The target is aldehyde dehydrogenase.

Target sequence: MAIFILKERATSRSMVVRARCTSCARTVAVENAGAEGTMVWRDPNLSSVELVRETDKPGLILKSD

Starting antibody Fv (VH and VL, each numbered sequentially): VH: QVQLVQSGAEVKKPGASVKVSCKASGYTFTDEGIHWVRQAPGQGLEWMGYIAVKYGLTKYNEKFKGKATMTSDTSASTAYMELSSLRSDDTAVYYCARRDERGTGLAYWGQGTTVTVSS VL: DIVMTQSPSTLSASVGDRVTITCKASQSVDDELAWYQQKPGKAPKLLISDASKLQSGVPSRFSGSGSGTEFTLTISSLQPDDFATYFCQQNYYPLSTFGQGTKLEIK

The two are predicted to dock like this:
């Protein structure tokens, strides 16, 4: 299991999910979609999915404004 | 059942334009985007772009920017693709397609529209 | 632009053979890769979504594997209905791209 960050490209809306893969992460996001609907999370043109890599270096994972 | 039904074959002269329609049924039209894919005679598949129908948001393959214009009419559950300044190398079959509900693959395809550009 | 390179371009095989078609991506596409079958005069048919998810109604002799940059489509026992052209497609990046195709012919 790994941690993924999904970000809507047009807004600041995001999700942090636990999943086995990029496509699996999109499935989790779709299952938890709210008023924005499911299309934004299914569509790579509307949202990105990035793996949170484990590393020894400190760094920013997510910032909410 | 989800269906995408495209407009009929077109024969055009160079310099003309053509507008291909893709009528969707069997689902809520605004819930899914429509993709357009080209196939020249004897050639492979070429992704042209898509329209996120809910927002009217389009994304084009750079190769077709300025050539193709993708629009939709939500009241008619129909997507359109217009090709301008037609040349003989625009001769191809043009497909509309929609993603699967549970993945990123294109599960639903129109029957294709043949556009022939000849003098 | 992400280039998807299929191999082989043409494959000759007999009914009952196991065949494997490879798709290589120029950059990682994680698991967001699809496989399609196309017969002459017809629209493509989705076989596999997201590297390995078999579509409903597709025979179980079809399977997909891989992640990152290298993917395979396998037909475990080739049937007469399987002679067609096969395409891969990456869906990880906003500008989706297809491989050039693999024509599977009867030997």
């Amino acid at each position: 299991m790994a941690i993924f960050i999904l970000k809507e490209r047009a807004t600041s809306r995001s999700m942090v999910v636990r999943a086995r893969c990029t496509s699996c992460a999109r499935t989790v996001a779709v299952e938890n979609a709210g008023a924005e609907g499911t299309m934004v999370w299914r569509d790579p043109n509307l949202s990105s999915v990035e793996l949170v890599r484990e590393t020894d270096k400190p760094g920013l994972i997510l910032k909410s404004d | 059942q989800v269906q995408l039904v495209q407009s009929g074959a077109e024969v055009k002269k160079p310099g003309a334009s053509v507008k291909v329609s893709c009528k969707a049924s069997g689902y809520t039209f605004t819930d899914e985007g429509i993709h357009w894919v080209r196939q020249a005679p004897g050639q492979g598949l070429e992704w042209m772009g898509y329209i996120a129908v809910k927002y009217g948001l389009t994304k084009y393959n750079e190769k077709f920017k300025g050539k193709a214009t993708m629009t939709s009419d939500t009241s008619a559950s129909t997507a359109y693709m217009e090709l301008s300044s037609l040349r003989s190398d625009d001769t191809a079959v043009y497909y509309c397609a929609r993603r699967d509900e549970r993945g990123t693959g294109l599960a639903y395809w129109g029957q294709g529209t043949t556009v022939t550009v000849s003098s | 632009d992400i280039v998807m390179t299929q191999s082989p371009s043409t494959l000759s095989a007999s009914v009952g053979d196991r065949v494997t078609i490879t798709c290589k991506a120029s950059q990682s596409v994680d698991d967001e890769l699809a496989w399609y079958q196309q017969k002459p005069g017809k629209a493509p048919k989705l076989l596999i979504s997201d590297a390995s998810k078999l579509q409903s109604g597709v025979p179980s002799r079809f399977s997909g594997s891989g992640s990152g940059t290298e993917f395979t489509l396998t037909i475990s026992s080739l049937q007469p209905d399987d002679f067609a052209t096969y395409f891969c497609q990456q869906n990880y990046y906003p500008l989706s791209t297809f491989g050039q195709g693999t024509k599977l012919e009867i030997k």

All structures and binding effects here are computed predictions, and experiments might show something different.

What does VH Val53Ala, in CDR-H2, do to binding?

Result: The edit is predicted to boost binding. Neither valine nor alanine makes a lasting contact with the target, but nearby VH Tyr55 now rests against target Leu46. The smaller side chain may help indirectly by letting the loop settle. This mutant becomes the reference, the design that further edits build on and are compared with.

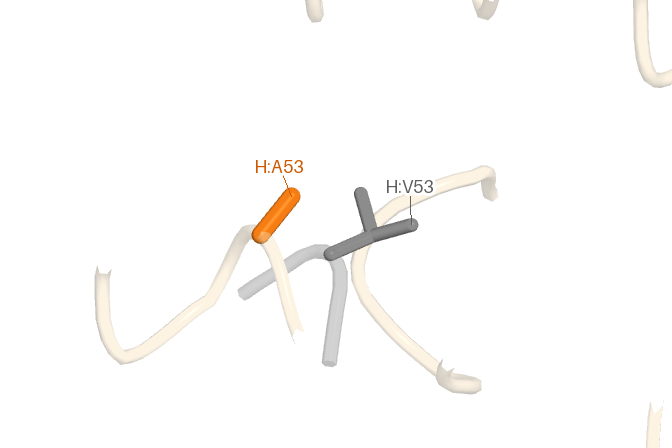
VH Val53Ala, with the old side chain gray and the new one orange; target residues, blue in close-ups, are too distant to appear here. Here and below, any dashes link polar atoms that lie close in one sampled model; the text follows the consensus of the predictions, so the two can differ.

How does VL Pro94Trp, in CDR-L3, fare?

Result: This mutant is a poorer predicted binder, so proline stays. Proline lies against target Arg9, and its backbone hydrogen-bonds to target Asn45. Tryptophan loses both interactions and only grazes target Pro44 and Asn45. The compact proline ring probably holds the loop in a shape that suits this surface.

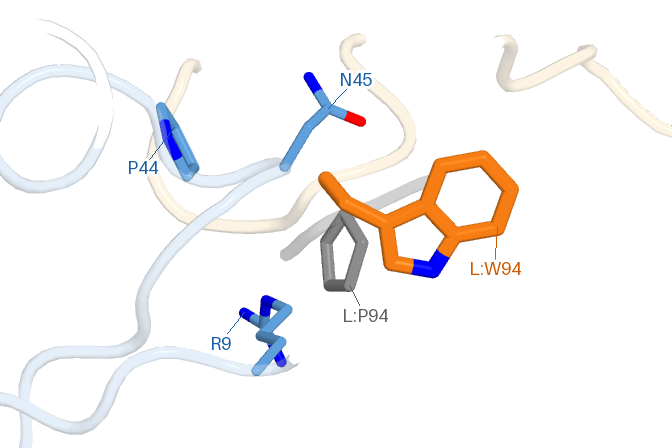
VL Pro94Trp with target Arg9, Pro44 and Asn45.

What is the effect of VH Leu57Ile, in CDR-H2?

Result: Predicted binding is about the same, and the reference stands. Isoleucine sits against target Leu46, which leucine only brushes. VH Tyr50 also reaches that residue, and VH Tyr55 hydrogen-bonds to the backbone of target Glu36. However, VH Arg99 and VL Pro94 lose their hydrogen bonds to target Asn45, so gains and losses may cancel.

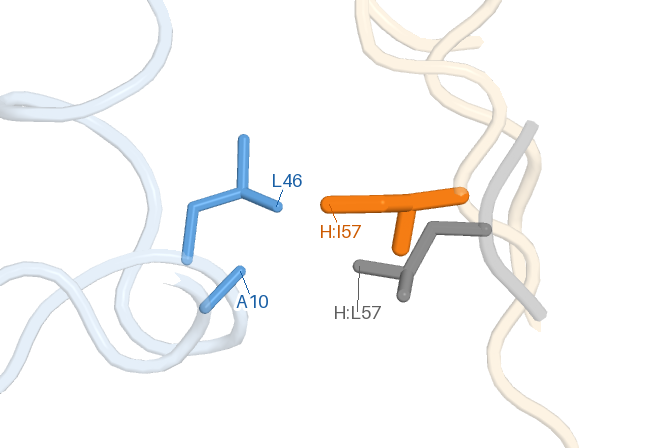
VH Leu57Ile with target Ala10 and Leu46.

What happens with VL Asp30Leu, in CDR-L1?

Result: The edit leaves predicted binding essentially unchanged and is not kept. Aspartate hydrogen-bonds to target Thr22, whereas leucine meets the hydrophobic target residues Val49 and Leu51. VL Asp31 gives up its contact with target Cys21 and its hydrogen bonds to target Ser23, bonding to the target Thr22 backbone instead, while VL Lys53 bonds to target Ser23. The two arrangements appear to be of similar value.

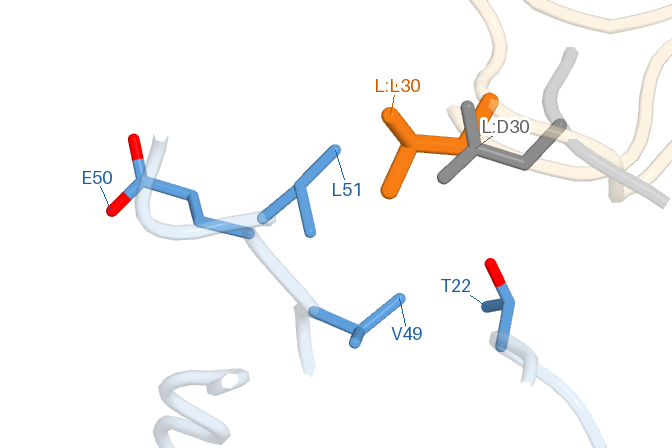
VL Asp30Leu with target Thr22, Val49, Glu50 and Leu51.

How does VH Thr30Val, in CDR-H1, compare with the reference?

Result: It is a comparable predicted binder, and threonine stays. Valine replaces a hydroxyl with a methyl group at nearly the same size. Both residues only skim target Met39, which suggests that the interface makes little use of the hydroxyl.

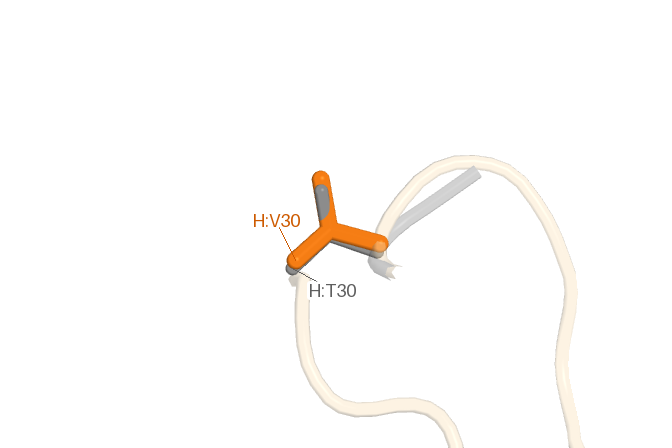
VH Thr30Val, with no target residue near enough to be drawn.

What does VH Lys54Gly, in CDR-H2, do?

Result: Predicted binding holds level, so the reference keeps lysine. Glycine loses the hydrogen bond from lysine to the backbone of target Glu36, and VH Arg99 and VL Pro94 lose theirs to target Asn45. VH Tyr55 may compensate, since it gains a hydrogen bond to target Glu8 and contact with target Val40.

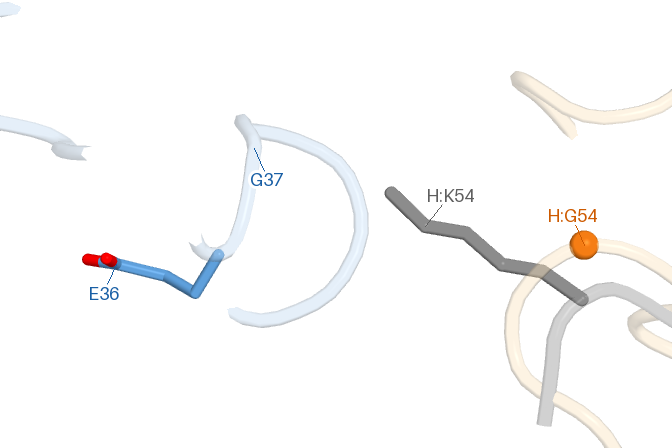
VH Lys54Gly with target Glu36 and Gly37.

What about VH Lys54Tyr at the same position?

Result: Tyrosine is predicted to impair binding and is not adopted. A rigid aromatic ring may be unable to replace the flexible lysine that reaches the backbone of target Glu36. The mutant cannot be placed reliably on the target, however, so its contacts offer no explanation.

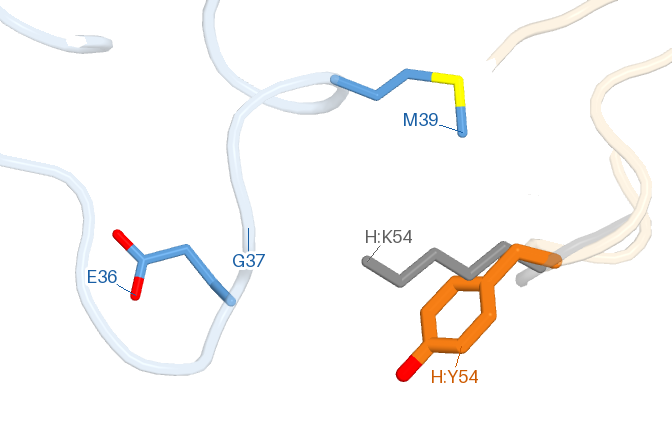
VH Lys54Tyr with target Glu36, Gly37 and Met39.

How does VL Asn91Asp, in CDR-L3, affect binding?

Result: The mutant is a better predicted binder and becomes the reference. The edit adds a negative charge with little change of shape, and both residues only brush target Pro44. Elsewhere, VH Leu57 settles against target Leu46, VH Lys59 meets target Asn45, and the VH Glu101 backbone hydrogen-bonds to target Arg42. VH Arg99 and VH Thr104 ease away from target Pro44, and the arginine loses its hydrogen bond to target Asn45. The benefit may come from this rearrangement, as the aspartate's own contact does not explain it.

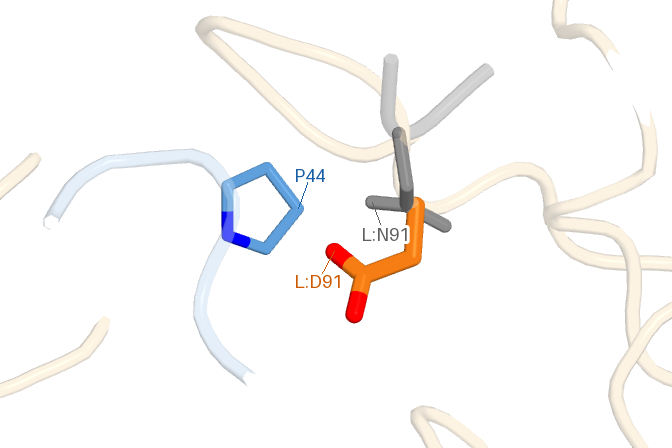
VL Asn91Asp with target Pro44.

What follows from VH Glu101Pro, in CDR-H3?

Result: Proline is predicted to improve binding, and the edit joins the reference. It keeps the backbone hydrogen bond to target Arg42 and adds close contact with target Val30 and Thr38. The VH Arg102 backbone now hydrogen-bonds to target Thr27, and VL Glu32 meets target Ser23, although VH Glu32 loses its salt bridge to target Arg42. A nonpolar ring plausibly suits the methyl groups of these helical target residues better than a carboxylate does, and it may also steady the loop.

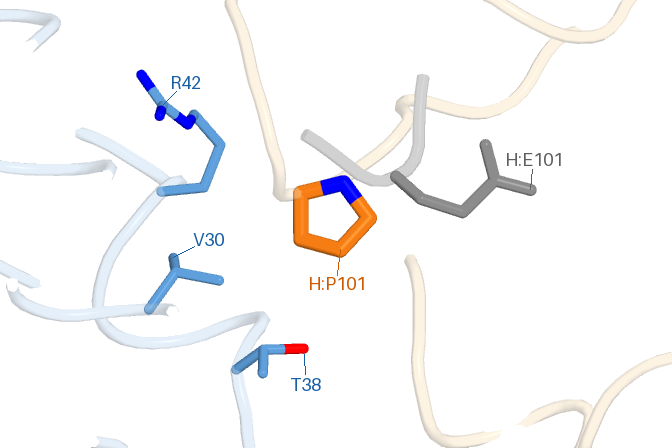
VH Glu101Pro with target Val30, Thr38 and Arg42.

How does VH Glu32Phe, in CDR-H1, fare?

Result: It is a far poorer predicted binder and is set aside. Both side chains make only faint contact with target Thr38 and Met39. Around them, VH Lys54 loses target Met39, VH Leu57 loses target Leu46, and VH Tyr50 touches target Asn45 without its former hydrogen bond. New VL contacts with target Thr22 and Ser23 apparently cannot make up for this. Added bulk or lost charge may unsettle the neighbouring CDR-H2.

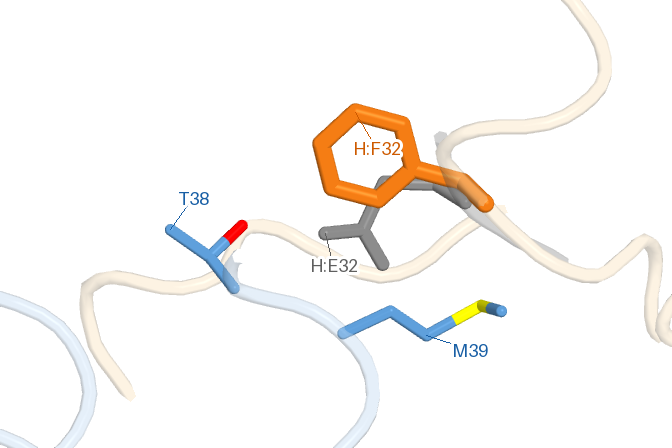
VH Glu32Phe with target Thr38 and Met39.

What is the effect of VH Gly103Tyr, in CDR-H3?

Result: No clear change in binding is predicted, and glycine stays. Like glycine, tyrosine only grazes target Arg42, though the VH Arg102 backbone gains a hydrogen bond to that residue. The ring seems to be tolerated without finding a surface to cover.

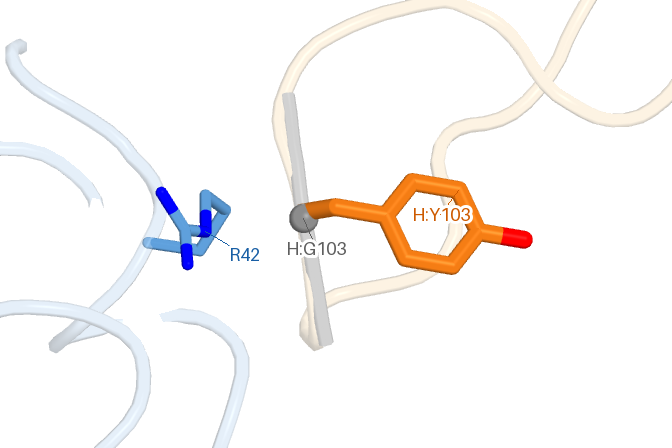
VH Gly103Tyr with target Arg42.

What happens with VL Tyr92Asp, in CDR-L3?

Result: The edit is predicted to diminish binding and is dropped. Both residues lie at the edge of contact with target Pro44, so the contacts do not account for the loss. The ring may support the loop, or a further negative charge beside VL Asp91 may be unfavorable.

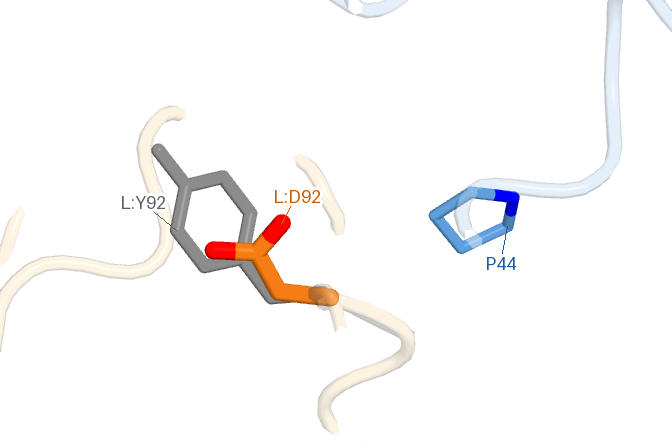
VL Tyr92Asp with target Pro44.

How does VH Glu32Lys, in CDR-H1, compare with the reference?

Result: Lysine is predicted to impair binding severely, so glutamate stays. Lysine makes fuller contact with target Met39 than glutamate does, but the antibody shifts on the target, and VH Tyr50 loses its hold on target Asp43 and its hydrogen bond to target Asn45. Reversing the charge near target Arg42 could contribute, as could the longer side chain.

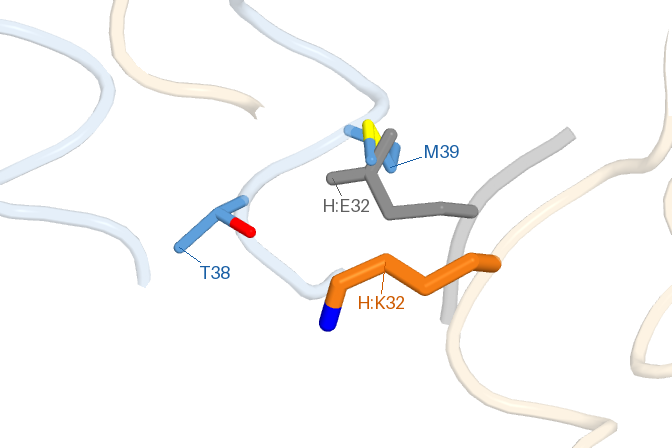
VH Glu32Lys with target Thr38 and Met39.

What does VH Glu32Arg do at that position?

Result: This mutant is a much poorer predicted binder and is not kept. Its placement on the target is too uncertain for contacts to be read. Phenylalanine, lysine and arginine are all larger than glutamate and all remove its negative charge, so size, charge or both may matter.

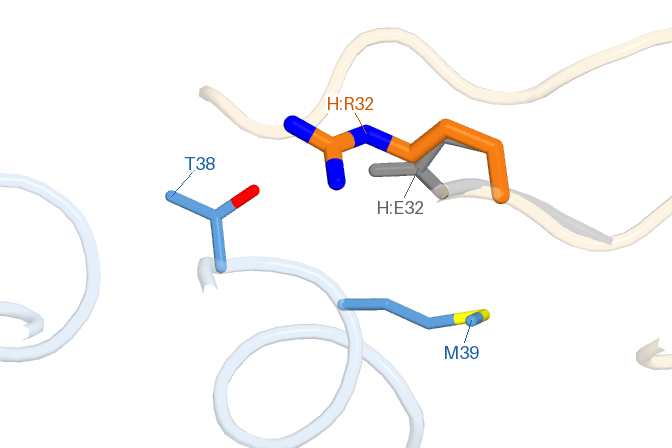
VH Glu32Arg, overlaid on the reference's pose, with target Thr38 and Met39.

What does VH Lys54Gly do now that the reference carries VL Asn91Asp and VH Glu101Pro?

Result: Here the edit is predicted to diminish binding, and lysine stays. In this reference, lysine lies against target Met39 as well as bonding to the target Glu36 backbone, and glycine does neither. VH Ala52 picks up target Met39, and VH Tyr55 reaches target Glu36 and Val40, apparently without covering the cost. The same edit is neutral in the earlier background, perhaps because lysine contributes less there.

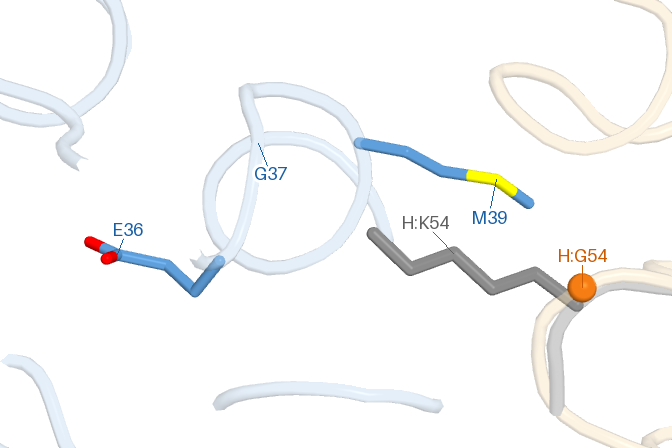
VH Lys54Gly with target Glu36, Gly37 and Met39.

How does VH Thr104Ile, in CDR-H3, affect binding?

Result: The edit is predicted to impair binding greatly, and the reference stands. Threonine lightly touches target Ser23 and Arg42, and isoleucine only the latter. VH Tyr50 gains contact with target Asn45, but VH Pro101 comes away from target Val30 and Thr38, and VH Arg102 loses its backbone hydrogen bond to target Thr27. The smaller, polar threonine probably supports the loop shape that these contacts need.

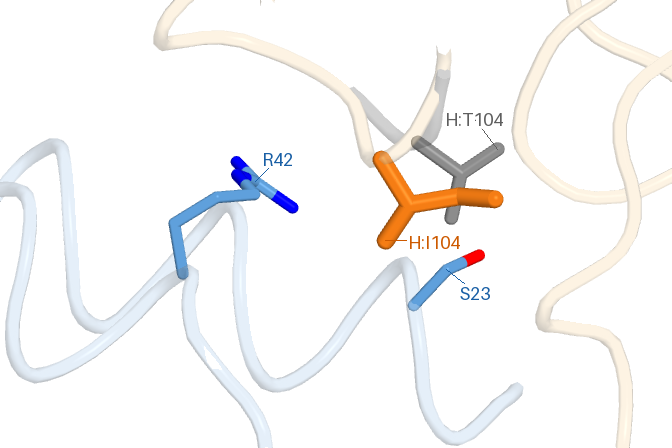
VH Thr104Ile with target Ser23 and Arg42.

The best design overall carries VH Val53Ala, VL Asn91Asp and VH Glu101Pro. It is a far better predicted binder than the starting antibody, and its interface is modelled with confidence.

Final sequence: VH: QVQLVQSGAEVKKPGASVKVSCKASGYTFTDEGIHWVRQAPGQGLEWMGYIAAKYGLTKYNEKFKGKATMTSDTSASTAYMELSSLRSDDTAVYYCARRDPRGTGLAYWGQGTTVTVSS VL: DIVMTQSPSTLSASVGDRVTITCKASQSVDDELAWYQQKPGKAPKLLISDASKLQSGVPSRFSGSGSGTEFTLTISSLQPDDFATYFCQQDYYPLSTFGQGTKLEIK

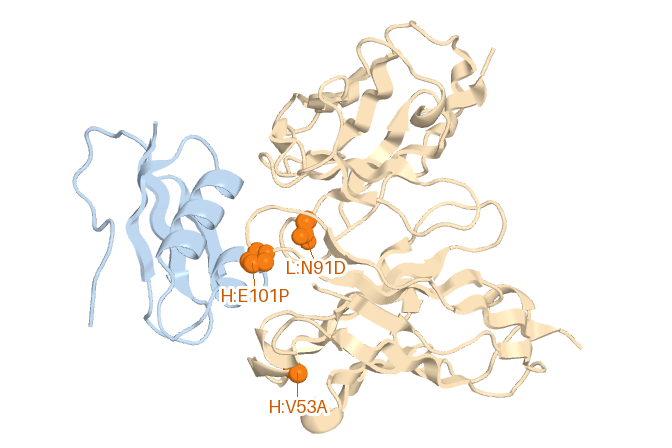
The whole final complex, with the target pale blue, the antibody pale orange and the side chains that differ from the start as orange spheres.

The predictions favor a binder that holds three parts of this target. At the target loop from Asp43 to Leu46, VH Arg99 supplies a positive charge for Asp43, and VH Tyr50 hydrogen-bonds to Asp43 and Asn45. VH Tyr55 and VH Leu57 give target Leu46 hydrophobic cover, while VH Lys59, VL Tyr93 and the backbone of VL Pro94 meet target Asn45. At the start of the target helix bearing Thr22, Ser23 and Arg26, the partners are acidic: VL Asp30, Asp31 and Asp50 make hydrogen bonds, and VL Glu32 forms a salt bridge with target Arg26. Across target Val30, Glu36, Thr38, Met39 and Arg42, the predictions favor a compact nonpolar proline at VH 101 and a long, flexible lysine at VH 54.

Positions with little direct contact also matter. The predictions favor a small alanine at VH 53, aspartate at VL 91, glutamate at VH 32, threonine at VH 104 and tyrosine at VL 92. They tolerate the edits tried at VH 30, VH 57, VH 103 and VL 30. They argue against aromatic or positive residues at VH 32 and isoleucine at VH 104 most strongly, and also against tyrosine or glycine at VH 54, aspartate at VL 92 and tryptophan at VL 94.